A nanobody against holo-[acyl-carrier-protein] synthase from Gordonia

Target sequence: MRISVGCDLIDVADVAESIDTFGDRYLHRVYTEQEVAACEGSAFAERLAARFAAKEAVIKALGMVDVPTPLREIEVVSRAGVPSVVLSGGVARWADACGWSGSSVSLSHTGSQAMAVVMGFVRE

Starting nanobody, numbered sequentially along the chain: QVQLQESGGGLVQAGGSLRLSCAASGRTFDIFRMGWFRQAPGKEREFVTAISLYGIKINYADSVKGRFTISRDNAKNTAYLQMNSLKPEDTAVYYCAGGDGSYDRKPEDYDYWGQGTQVTVSS

Predicted structure:
């Protein structure tokens, strides 16, 4: 078994600006309804930014360089406060072709920045 | 479901000031635009101002620019309209509106409306 790793760090202000410019259209283009609902409340932009970082981290870990990637196909779900990644569509098929058998994710944020680290478990 | 309630309207002399408040209740944190419209008797409802969720985008009608200031306090789910240098032409029912679109100047861009508060500016 091999480990593939991706990480990403983003400015929360970029997500806030996208929300202020495009509103609900931005949210539905990038996130699933479940992702948006999980972020509702305080720290809305920060938690969305962390999930955006997770999607980018997955892309890096999969080596999907220069591939148009529907970000809704990379979903961050939470069970009892523990985040995990669920892939669908073309991203899921890419991961299968790469031999991904599972993954692990960690998210973090401040008021100004958010990050995610993703580890993919790859069969040899 | 969102409910909007305006307050702060009343009678004021020309040159005076008023501060309107719009308190939102229900599922309010995802209202991406809050705005104010006004309607004088016999006229169409007209745009006054709007503010985005984080305040990065703010628009004013030309007729109020420099005299009116919109703000919002997301912790209180409340938008405010500070109206200074009031003129008799500002007399109208003022409506608070909330919406989720990228455009903020047309009534159809807004999904939620308050019942309105009367502002009367005497000469």

All structures and binding effects described here were computed, and none was measured.

The first trial changed the binder's Leu53 to Thr, in CDR2, where the leucine's backbone hydrogen-bonded to the target's Asp20. Predicted affinity fell far below that of the starting design. No reliable binding pose emerged. Threonine has the same backbone groups, so its short, branched side chain may have supported the loop less well.

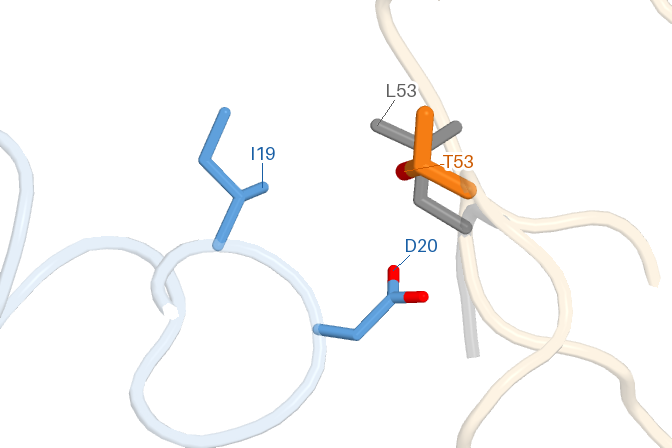
Leu53 to Thr near the target's Ile19 and Asp20, with the old side chain gray, the new one orange and target residues blue. Here and below, any dashes link polar atoms that lie close in one sampled model; only those that persist from model to model count as bonds in the text.

The second trial changed Phe29 to Ile in CDR1. The ring had rested against the target's Glu40 and Phe44. The modelled grip loosened greatly, and the variant could not be placed with confidence. Isoleucine is also hydrophobic, which suggested that the ring's size or flat shape mattered.

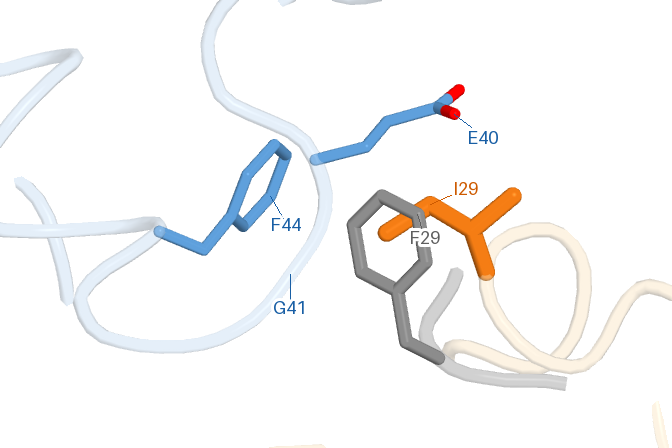
Phe29 to Ile, overlaid on the earlier pose, with the target's Glu40, Gly41 and Phe44.

In CDR2, Tyr54 to His replaced a residue that lay against the target's Ala16, Ile19, Asp20 and Ala45 and bonded to Asp20 through its backbone. Against the starting design, predicted binding was much weaker. The pose became uncertain, perhaps because the smaller ring could not span the same surface.

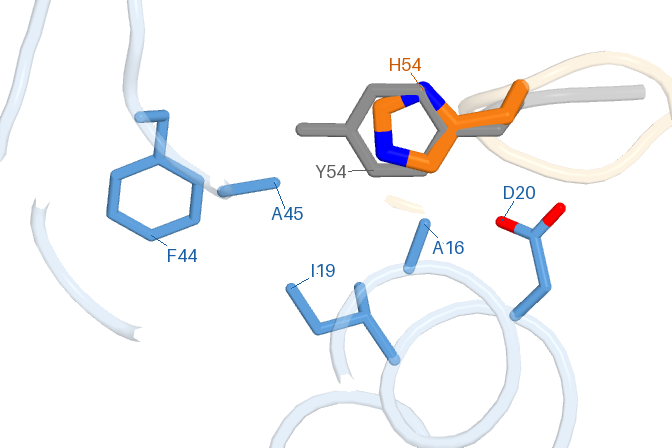
Tyr54 to His, overlaid on the earlier pose, among the target's Ala16, Ile19, Asp20 and Ala45.

Arg33 to Lys altered a CDR1 residue that hydrogen-bonded to the backbone of the target's Asp20. Computed affinity stood about level with that of the starting design, which was retained. Lysine kept the positive charge but made no lasting target contact, so the bond apparently contributed little here.

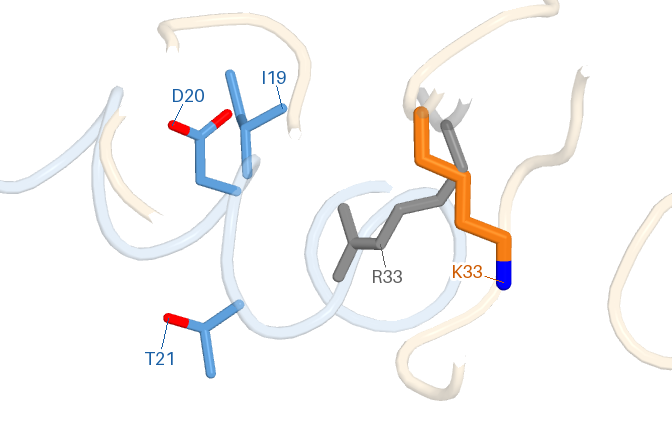
Arg33 to Lys beside the target's Ile19, Asp20 and Thr21.

The next trial changed Phe32 to His, also in CDR1. The phenylalanine had covered the target's Ile19, Gly23, Asp24 and Leu27. The predicted grip loosened, and no dependable pose was found. A polar ring was probably a poor partner for this largely nonpolar patch.

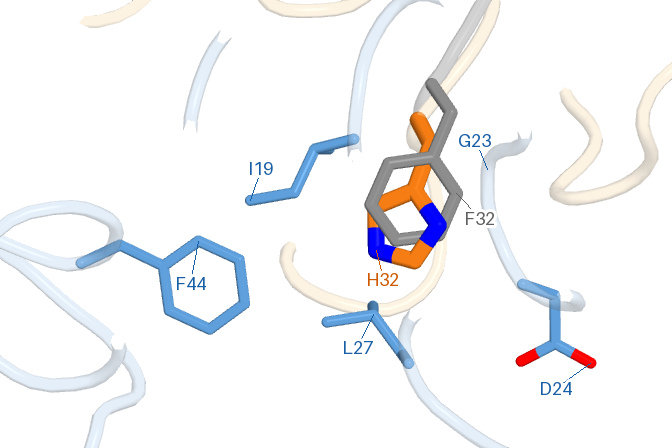
Phe32 to His with the target's Ile19, Gly23, Asp24 and Leu27.

Phe29 to Ser returned to the ring that touched the target's Glu40 and Phe44. Modelled binding was weaker than at the start, again without a trustworthy pose. Like isoleucine, serine lacks a broad aromatic face, though nothing in the contacts explained why it cost less.

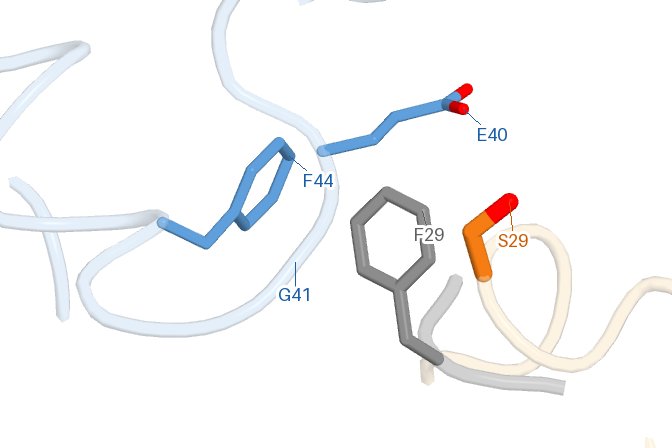
Phe29 to Ser, overlaid on the earlier pose, near the target's Glu40 and Phe44.

Tyr54 to Phe removed only the hydroxyl from the ring lying between the target's Ala16, Ile19, Asp20 and Ala45. Predicted affinity stood far below that of the starting design, and the placement was unreliable. Together with the histidine result, this implied a need for both the full ring and its hydroxyl.

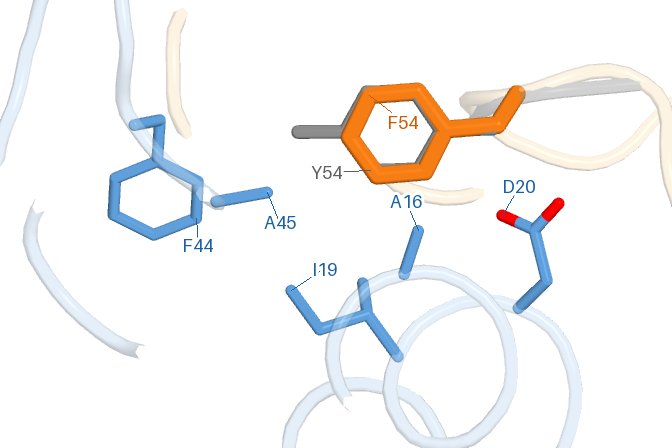
Tyr54 to Phe, overlaid on the earlier pose, with the target's Ala16, Ile19, Asp20 and Ala45.

Ser52 to Arg replaced a small CDR2 residue that touched and hydrogen-bonded to the target's Asp20. The computed grip loosened sharply, with no well-defined pose. Although arginine complements aspartate in charge, it was probably too large for a site where several binder backbone groups closed around the acid.

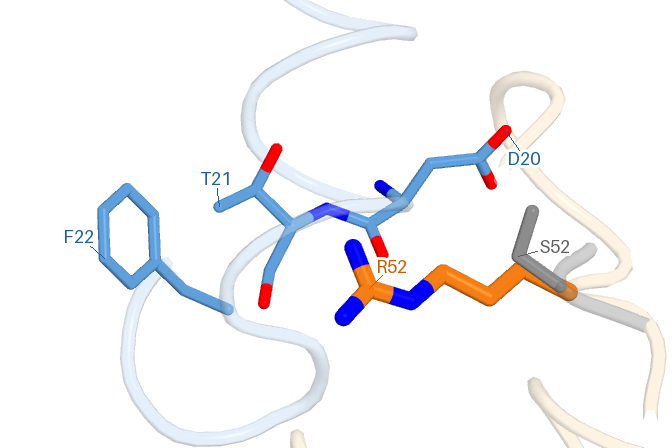
Ser52 to Arg, overlaid on the earlier pose, near the target's Asp20, Thr21 and Phe22.

In CDR3, Ser102 to Met lengthened a side chain that only grazed the target's Phe22. Compared with the starting design, predicted binding was stronger, and this variant became the working design. Methionine settled against Phe22, and its flexible, nonpolar chain probably buried ring surface that serine could not reach. The gain came even though the binder's Phe32 lost contact with the target's Ile19 and Arg33 lost its bond to Asp20.

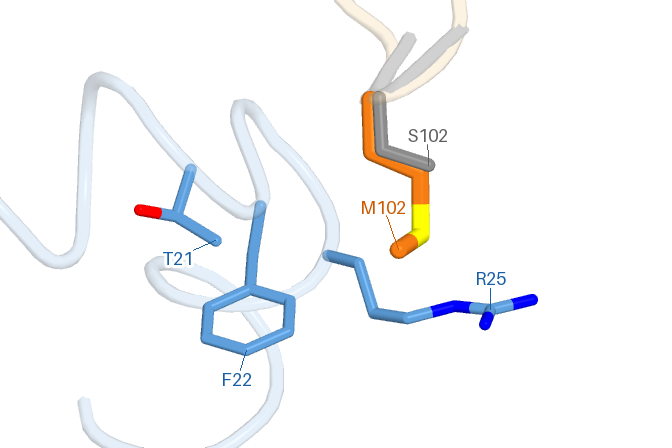
Ser102 to Met with the target's Thr21, Phe22 and Arg25.

Ser52 to Gln then revisited the serine bonded to the target's Asp20. Expected affinity dropped far below that of the working design, and no credible pose was obtained. Glutamine can donate hydrogen bonds but, like arginine, is much longer than serine, which again pointed to a lack of room.

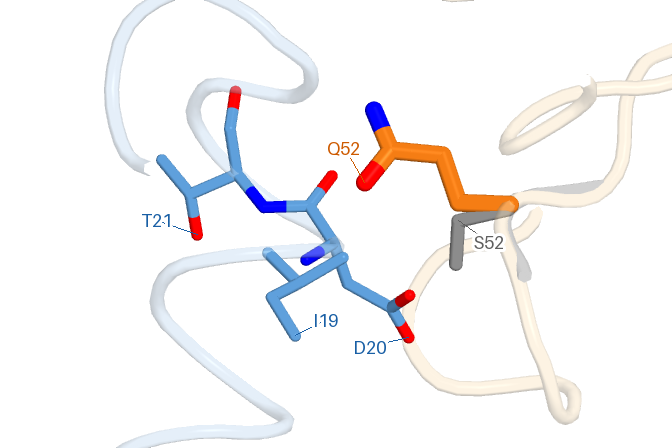
Ser52 to Gln, overlaid on the earlier pose, beside the target's Ile19, Asp20 and Thr21.

Lys57 to Ser shortened a CDR2 residue that lightly brushed the target's Asp20 and Thr21. The modelled grip loosened. Serine kept only a faint contact with Asp20, and the binder's Phe29 came away from the target's Phe44. Lysine may have supplied a useful attraction to this acidic surface despite touching so little.

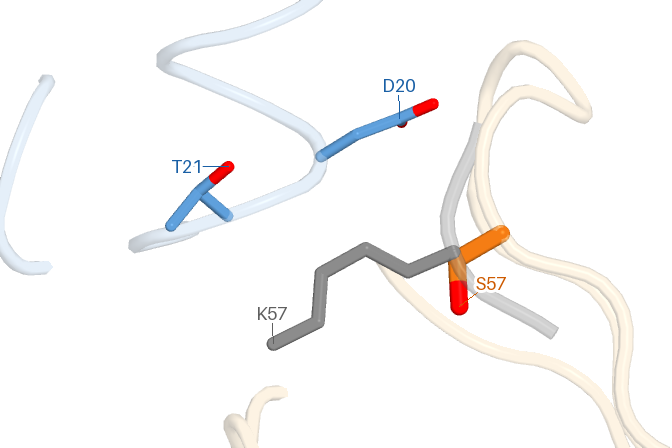
Lys57 to Ser near the target's Asp20 and Thr21.

Leu53 to Met again altered the residue whose backbone bonded to the target's Asp20. Against the working design, predicted binding was weaker. Methionine kept that bond and reached the target's Ile19 and Phe44. The binder's Phe32 regained Ile19 and Lys57 met Thr21, but Phe29 lost Phe44. The added contacts did not account for the decline; as with threonine, leucine's particular shape may have been missed.

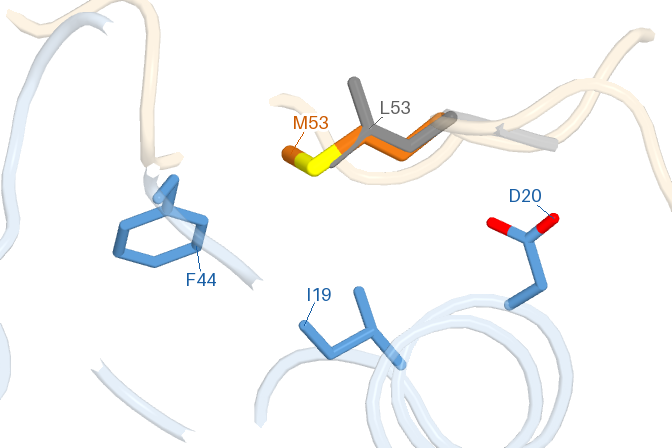
Leu53 to Met with the target's Ile19, Asp20 and Phe44.

Asp100 to Asn altered a CDR3 residue that lay against the target's Asp24, sharing a backbone-to-backbone hydrogen bond with it and bringing two negative charges close together. Computed affinity rose above that of the working design, and the substitution was carried forward with Met102. Asparagine kept the packing and backbone bond and added another hydrogen bond to Asp24, while the binder's Arg33 recovered its bond to the Asp20 backbone. A neutral amide of similar size probably relieved the repulsion without disturbing the fit.

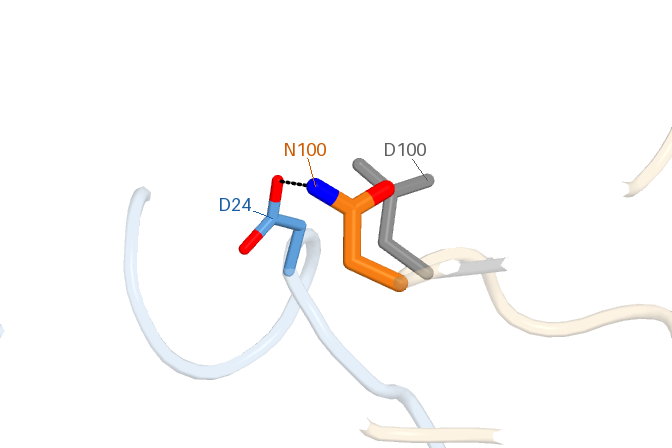
Asp100 to Asn beside the target's Asp24.

Phe32 to Ile replaced a ring that by then touched the target's Gly23, Asp24, Leu27 and Phe44. The predicted grip tightened, and Ile32 joined the working design. Isoleucine contacted just Ile19 and Gly23, but the binder's Arg27 now lay against the target's Glu40, and Thr28 bonded to that glutamate through both backbone and side chain. In exchange, the binder's Phe29 stopped packing against Glu40, Tyr54 left Ile19, and Asn100 lost its added bond to Asp24. A smaller side chain that, unlike histidine, remained nonpolar may have let CDR1 settle more favorably.

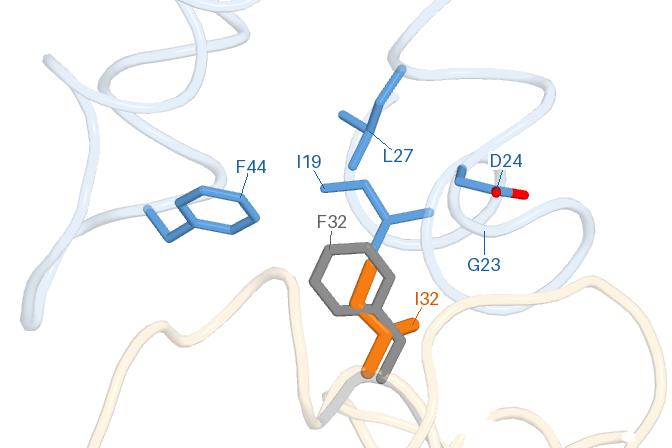
Phe32 to Ile among the target's Ile19, Gly23, Asp24, Leu27 and Phe44.

Arg33 to Tyr changed a residue now bonded to the backbones of the target's Asp20 and Thr21. Relative to the working design, modelled binding was much weaker. Tyrosine kept only the Asp20 bond. The binder's Phe29 and Tyr54 regained Glu40 and Ile19 respectively, but Arg27 lost Glu40, and Thr28 lost its side-chain bond to Glu40 and its contact with Phe44. Since lysine had been tolerated earlier, a flexible, positive side chain probably mattered more than the Asp20 bond.

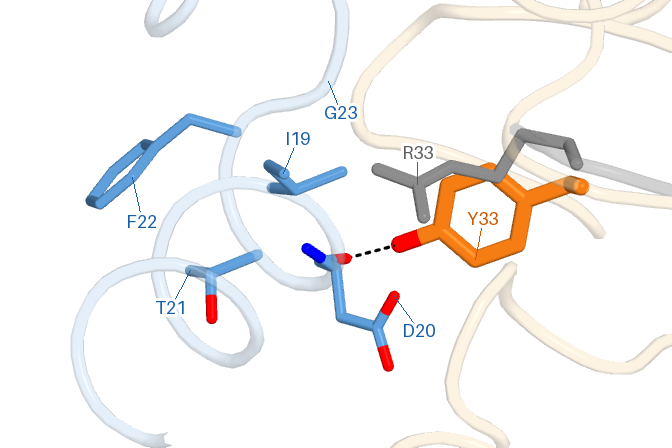
Arg33 to Tyr with the target's Asp20, Thr21 and neighboring residues.

The best design overall combined Ser102 to Met, Asp100 to Asn and Phe32 to Ile. Its interface was modelled with confidence, and its predicted binding was far stronger than at the start.

Final sequence: QVQLQESGGGLVQAGGSLRLSCAASGRTFDIIRMGWFRQAPGKEREFVTAISLYGIKINYADSVKGRFTISRDNAKNTAYLQMNSLKPEDTAVYYCAGGNGMYDRKPEDYDYWGQGTQVTVSS

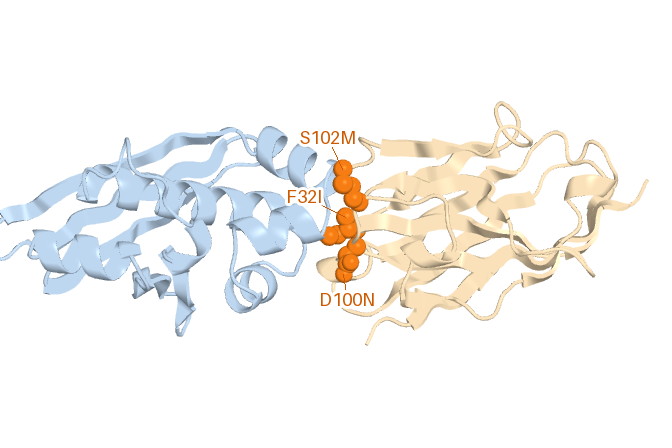
The final complex, with the target pale blue, the binder pale orange and the substituted side chains as orange spheres.

For this target, the predictions favor a binder that surrounds the helical Asp20 with hydrogen bonds, from a small Ser52 and the backbone of residues 53 to 56. Leucine is preferred at binder position 53, and tyrosine at 54, where in the final model it also bonded to the backbone of the target's Ala45. In CDR1 they favor a compact hydrophobic residue at 32 over the target's Ile19 and Gly23, Thr28 bonded to Glu40, and an aromatic Phe29, which ended up against the target's Asp24, Leu27 and Val36. CDR3 is best served by a neutral amide at 100 beside the target's Asp24 and a long nonpolar side chain at 102 against Phe22. Flexible, positive residues suit binder positions 33 and 57. The predictions argue against bulk at 52, a polar ring at 32, tyrosine at 33, loss of the ring at 29 or the hydroxyl at 54, and a negative charge facing the target's Asp24.